Designing a minibinder against a centromere protein X-like target

The target is a centromere protein X-like sequence from Pteriomorphia, a group of bivalves, and may be one domain of the full protein. Its binding site is a broad, mostly helical surface, rich in hydrophobic side chains with charged and polar residues among them.

Target sequence: MTEEYGALFKKKTIQCMLQSFFKDEKTKMTSEAIHLSRELIGLFITEAIMRSCKEAEKDSTTTVSIEHLEKILPQLLLDF

Starting binder, 84 residues: LSEEFVKVLARAAIRALNRVIFGPGAKEPEVSEETFEDFVKDVKKYLKSPTMKAALKGRGPSRKERKKAARKVKKLLQEAEANN

Predicted complex (target, then binder):
């Protein structure tokens, strides 16, 4: 069984999110744009979790917290 | 993982997508509460998915793959806006 990377993110949810970014009803959100955005979101979330886990290791813990996530987010956002 | 953690992560993902499209210094995106809550539900599912578990045990996407995906999204959505 093969799962697509963005299948868990509903197309309607991503479409609504993208539409809010532009606030222009004339901007068209193609299926390709929605699919690529879902893929990017998945990649970002995966990297965020991986970096947060690495940060937790610095505190000698396997429990990832909001503090760990917030610590890595500024650099992560710059890397995208 | 707590509900607050998921919400912080979800908001960060929304900001990242917006930044990819509009570049550094993009304005804070305005996403309706309904859309945000629906997205949070999907993020929760993704965090528990076999895809996420496999990524945590193996190697995640490379830096090259991340940048390629970001460039594709930026190009496509900027072309859509320009054609509007």
């Amino acid at each position: 069984m093969t799962e697509e990377y963005g299948a868990l993110f509903k197309k309607k949810t991503i479409q609504c999110m993208l539409q809010s970014f532009f606030k222009d009803e004339k901007t068209k959100m193609t299926s390709e744009a929605i699919h690529l955005s879902r893929e990017l979101i998945g990649l970002f979330i995966t990297e965020a979790i991986m970096r947060s886990c690495k940060e937790a290791e610095k505190d000698s813990t396997t429990t990832v917290s909001i503090e760990h996530l917030e610590k890595i987010l500024p650099q992560l956002l710059l890397d995208f | 993982l707590s509900e607050e953690f998921v919400k912080v992560l979800a908001r960060a993902a929304i900001r990242a997508l917006n930044r990819v499209i509009f570049g550094p210094g993009a304005k804070e995106p305005e996403v309706s509460e309904e859309t945000f809550e629906d997205f949070v539900k999907d993020v929760k599912k993704y965090l528990k998915s076999p895809t996420m578990k496999a990524a945590l045990k193996g190697r995640g996407p490379s830096r090259k793959e991340r940048k390629k995906a970001a460039r594709k999204v930026k190009k496509l959505l900027q072309e859509a806006e320009a054609n509007n």

All structures here are computed, and each effect on binding is judged from the modelled interface, not measured. Each candidate applies one or more swaps to the current lead, the best design so far, which at first is the starting binder. Target residues are labelled as such, and all others belong to the binder.

What does V20→A/M52→Y/V73→F do?

Result: Computed binding stays about the same, and the lead is kept. In helix 1, V20 rests against target L40 and F80, whereas alanine only grazes the leucine. In helix 3, Y52 keeps methionine's contact with target I49 but loses target I45 and T46. In helix 4, F73 adds target S37 to target L36 and L40. Gains and losses may offset one another.

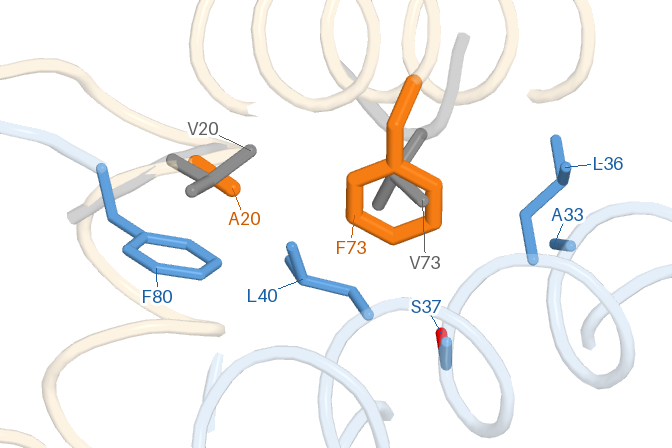
V73→F and V20→A near target L36, S37, L40 and F80, with old side chains gray, new ones orange and target residues blue. The close-ups each come from a single predicted structure, whose polar contacts are dashed; the text follows the consensus of the predictions, so the two can differ.

How does A16→I/L76→F/L77→M fare?

Result: The modelled interface is about as good as before, so the swaps are set aside. I16 in helix 1 reaches beyond target F44 to target L77 and F80. In helix 4, F76 adds target L36, and M77 adds target L18 and F22. Touching more hydrophobic residues does not automatically make a better design.

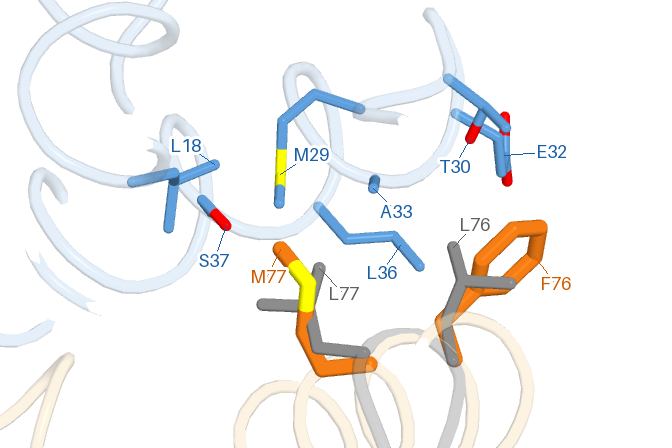
L77→M and L76→F near target L18, E32, A33 and L36.

What follows from V8→L in helix 1?

Result: Predicted binding holds steady, and valine stays. Valine contacts target L69, while the longer leucine also meets target I66, E70 and L73. There seems to be room here, but little reward for filling it.

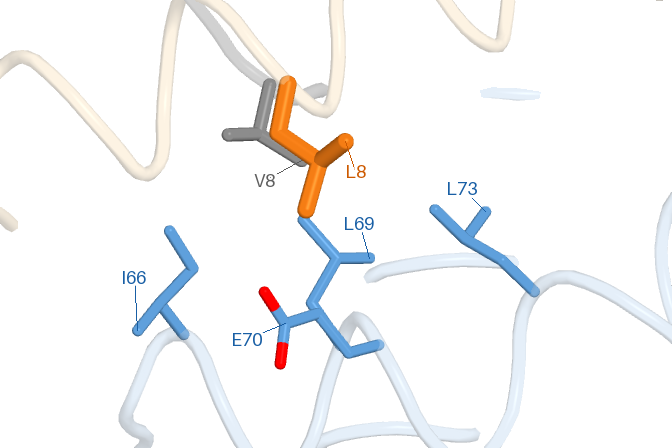
V8→L beside target I66, L69, E70 and L73.

Does T35→I in helix 2 make a difference?

Result: Computed binding hardly moves, and the lead stands. Isoleucine replaces a hydroxyl-bearing side chain with a larger, nonpolar one, but lies against the same target C16 and M17.

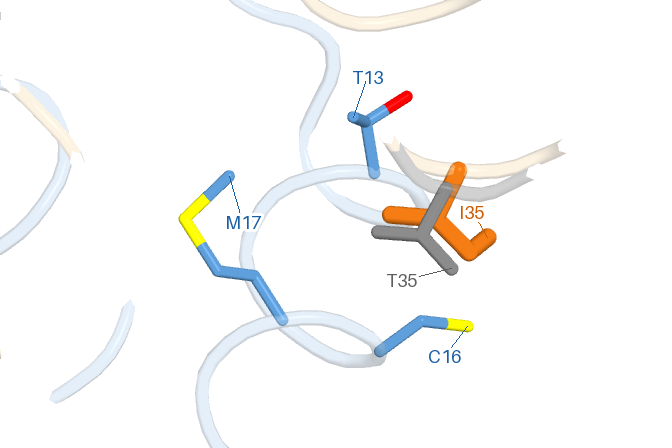
T35→I beside target T13, C16 and M17.

What happens with A12→E/R19→Y/L47→V?

Result: No real change in binding is predicted, and the candidate is dropped. In helix 1, the charged E12 keeps target L73 but loses target F44, and Y19 gives up arginine's hydrogen bond to the backbone of target L77. V47 in helix 2 still meets target I49. New contacts elsewhere, including L56 with target M50, may compensate.

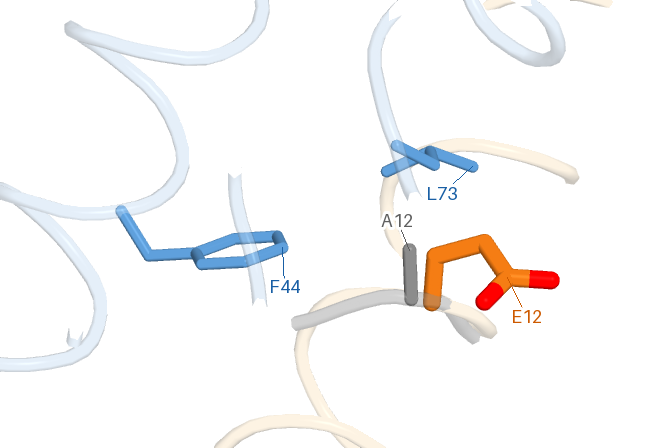
A12→E near target F44 and L73.

How does the design respond to T51→V in helix 3?

Result: The modelled interface neither improves nor deteriorates, so threonine remains. The two side chains are similar in shape and both lean on target Y5, which suggests that this contact does not need the hydroxyl.

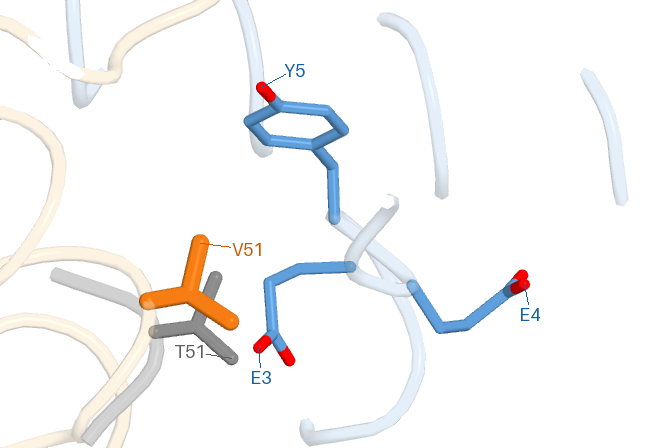
T51→V beside target E3, E4 and Y5.

What does N84→S do at the binder's C-terminus?

Result: Computed binding stays level, and the lead is unchanged. Asparagine hydrogen-bonds to target D24 and T27 and to the backbone of target K26 and T27. The shorter serine holds no lasting contact. Such bonds at a chain end may contribute little, perhaps because water can replace them.

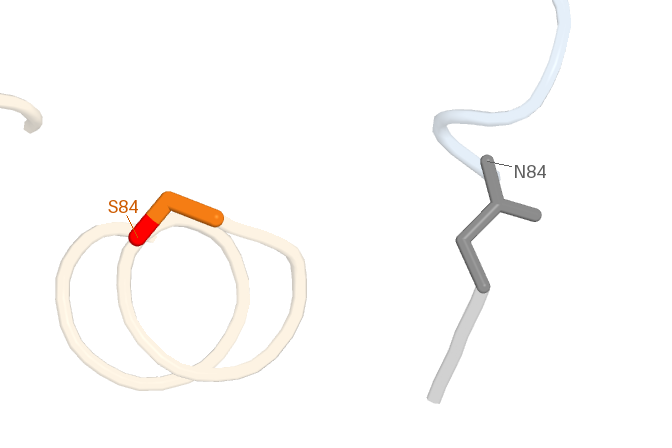
N84→S, with the old binder laid onto the new pose and no target residue close enough to draw.

What is the effect of N18→Y in helix 1?

Result: Predicted binding is much the same, and the swap is not kept. Both residues sit against target F21. An aromatic ring could suit that neighbour, but tyrosine finds no additional partner.

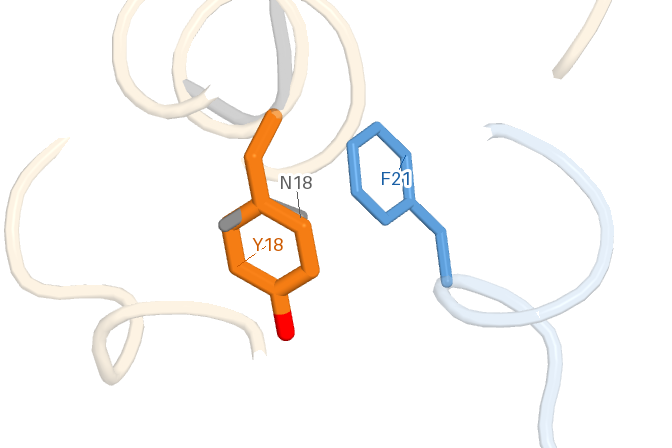
N18→Y beside target F21.

How does T35→F/F39→V/V43→Y, all in helix 2, turn out?

Result: Computed binding goes down, and the lead stays. F39 nestles among target F9, I14, M17 and I41, while the smaller valine merely brushes target T13. F35 trades target C16 for target T13, and Y43 keeps target I45. The salt bridge from D42 to target K10 also disappears. Removing the ring from that hydrophobic cluster is a likely cause, though no swap is tested alone.

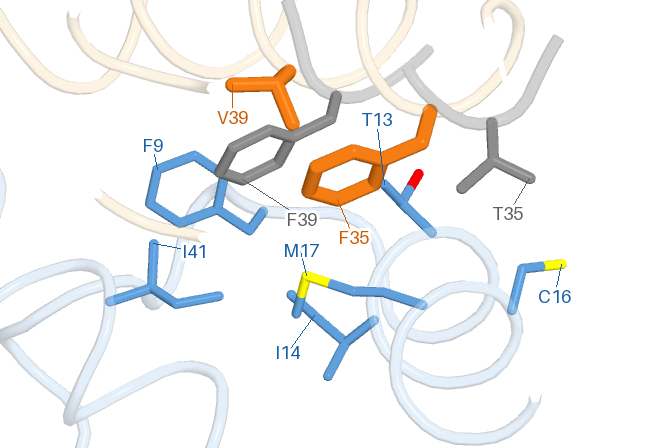
F39→V and T35→F among target F9, T13, I14, C16, M17 and I41.

What comes of V31→H/V73→Y/N84→T?

Result: The modelled interface is comparable, and nothing is carried forward. H31, in a loop, settles on target M17, which valine only skims. Y73 adds target E39 and L43, while T84 loses the terminal hydrogen bonds. Position 73 again accommodates a ring without an evident benefit to the design.

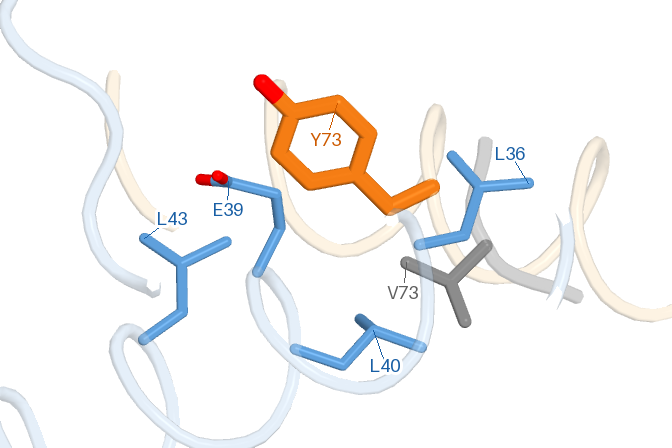
V73→Y near target L36, E39, L40 and L43, with the old binder laid onto the new pose.

Does N18→I/T35→W/A80→Y change anything?

Result: Computed binding is essentially unmoved, leaving the lead in place. I18 adds target M17, W35 gains a hydrogen bond to the backbone of target T13, and Y80 in helix 4 reaches target T30. However, I14, L17 and I21 all lose target F21, so the packing may be rearranged more than strengthened.

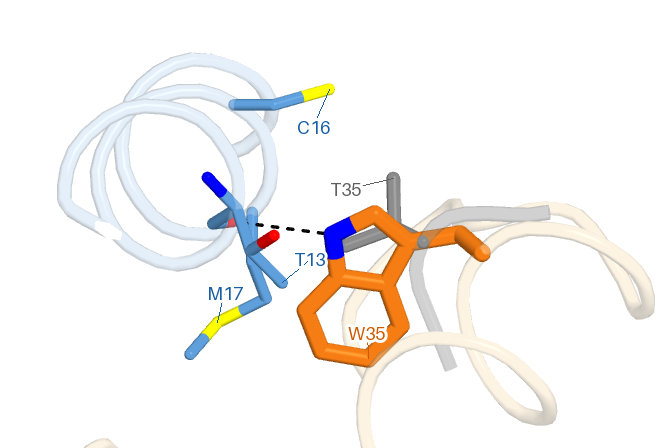
T35→W beside target T13, C16 and M17.

What happens with K7→R/T35→I/A69→V?

Result: Computed binding goes up, and this candidate becomes the current lead. Position 7 in helix 1 has no stable target contact before or after, and I35 keeps target C16 and M17. In helix 4, alanine scarcely reaches target L40 and L43, whereas valine packs against both and against target E39. Elsewhere, T51 gains a hydrogen bond to the backbone of target E4. Since T35→I alone is neutral, added bulk at 69 is a plausible explanation, but that swap is not isolated.

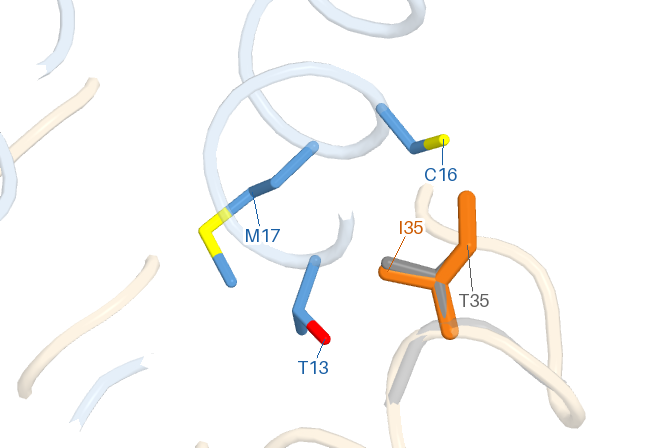
T35→I with target T13, C16 and M17.

How does E81→I in helix 4 fare?

Result: The swap is predicted to improve binding and joins the lead. Both side chains contact target F22, but nonpolar isoleucine probably suits that ring better than a carboxylate, which is costly to shield from water. The gain comes despite lost hydrogen bonds from the E30 backbone to target S20 and from T51 to the backbone of target E4.

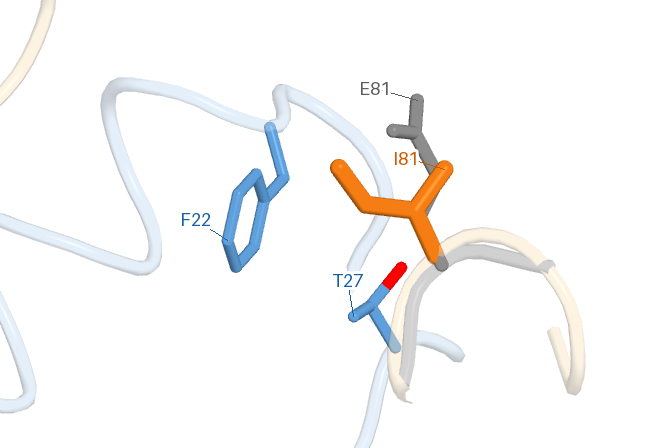
E81→I near target F22 and T27.

What is the effect of I21→A/F22→L/R59→K?

Result: The modelled interface deteriorates, so the swaps are discarded. In helix 1, I21 and F22 both contact target F21, while their smaller replacements meet only target F22. L77 also loses target F22 and A33. Loop residue 59 stays at the fringe of target Y5. Thinner packing around the target's paired phenylalanines may be responsible, though the three effects cannot be separated.

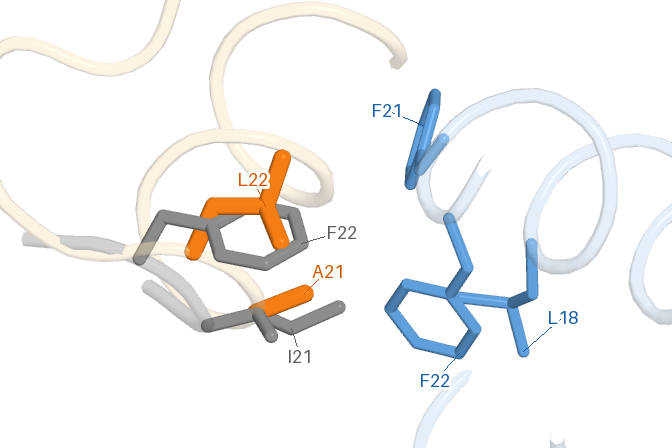
F22→L and I21→A near target L18, F21 and F22.

What does V69→T do?

Result: Predicted binding shows little change, and valine is retained. Threonine keeps target L43 but loses target L40, while R63 gains a salt bridge to target E47 and approaches the like-charged target R51. A small branched side chain may be enough here, even a polar one.

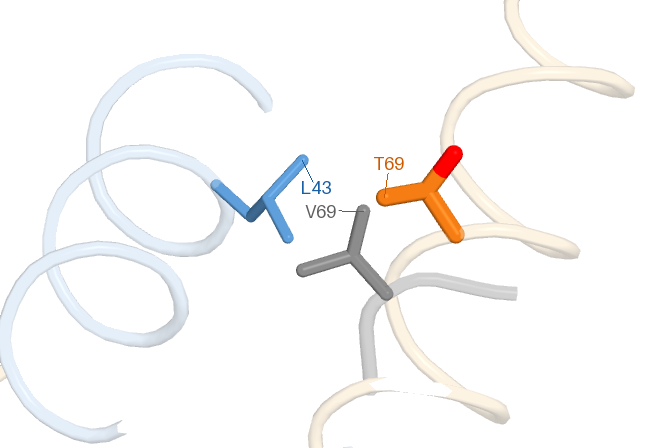
V69→T beside target L43, with the old binder laid onto the new pose.

What follows from Y46→F in helix 2?

Result: The modelled interface improves, and F46 enters the lead. Removing the hydroxyl ends hydrogen bonds to target T46 and the backbone of target G42, yet the ring still lies against target Y5, F9, G42 and I45. V69 also picks up target T2. Those hydrogen bonds may not repay the cost of burying a polar group.

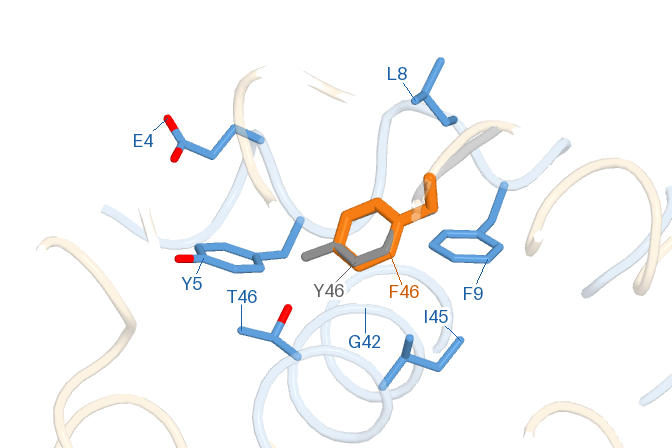
Y46→F among target Y5, F9, G42, I45 and T46.

Does K45→N in helix 2 make a difference?

Result: Computed binding remains about where it is, and lysine stays. Either residue makes only glancing contact with target L8, so the charge seems to matter little here.

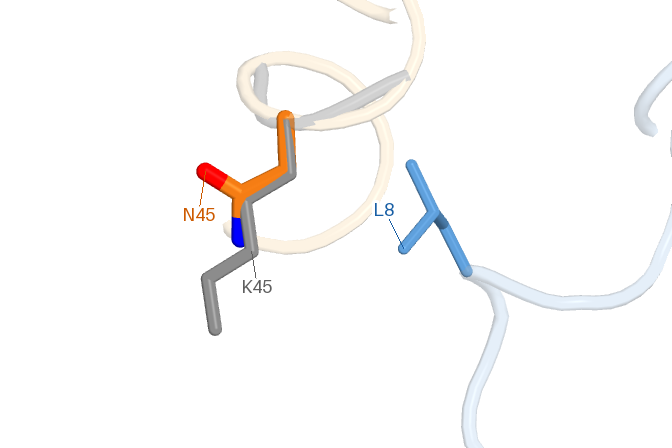
K45→N near target L8.

How does the design respond to N18→Q?

Result: The swap is predicted to be roughly neutral for binding and is not adopted. Glutamine lengthens the amide side chain by one carbon and keeps the contact with target F21. Elsewhere, V8 gains target I66.

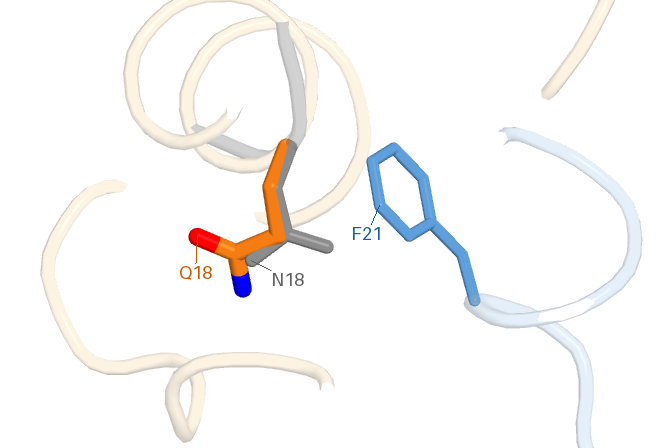
N18→Q beside target F21.

The best design overall is the lead produced by Y46→F, carrying K7→R/T35→I/Y46→F/A69→V/E81→I. Its computed binding is far better than that of the starting binder, and its interface is predicted with confidence.

Final sequence: LSEEFVRVLARAAIRALNRVIFGPGAKEPEVSEEIFEDFVKDVKKFLKSPTMKAALKGRGPSRKERKKVARKVKKLLQEAIANN

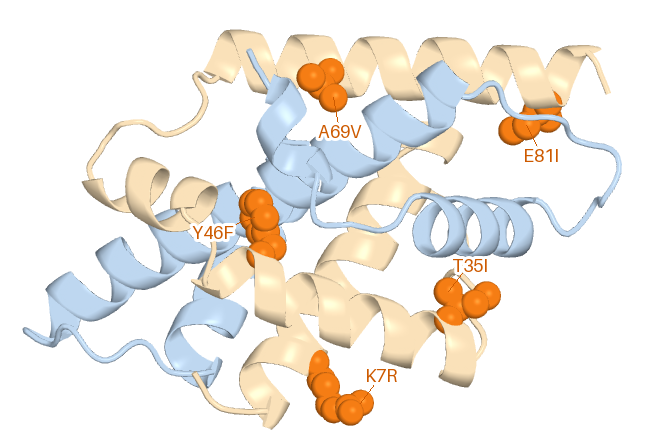
The whole final complex, with the target pale blue, the binder pale orange and side chains that differ from the start as orange spheres.

The predictions favor broad hydrophobic coverage of this target. In helix 1, F5 and L9 cover target I49 and L69, and L17 meets target L18, F21 and I41, although no candidate tests these positions. Large nonpolar residues appear to suit 21 and 22, beside target F21 and F22. In helix 2, the models favor phenylalanine at 39 and prefer it to tyrosine at 46. In helix 4, they prefer isoleucine to glutamate at 81 and, less certainly, a branched residue such as valine or threonine at 69.

The predictions argue against charge at 81 and a hydroxyl on the ring at 46. Combined swaps also caution against shrinking 39 or the pair at 21 and 22. Positions 8, 18, 45, 51 and 84 tolerate the swaps tried without benefit. On this target, matching nonpolar surfaces appears to do more for computed binding than simply adding contacts or preserving every hydrogen bond.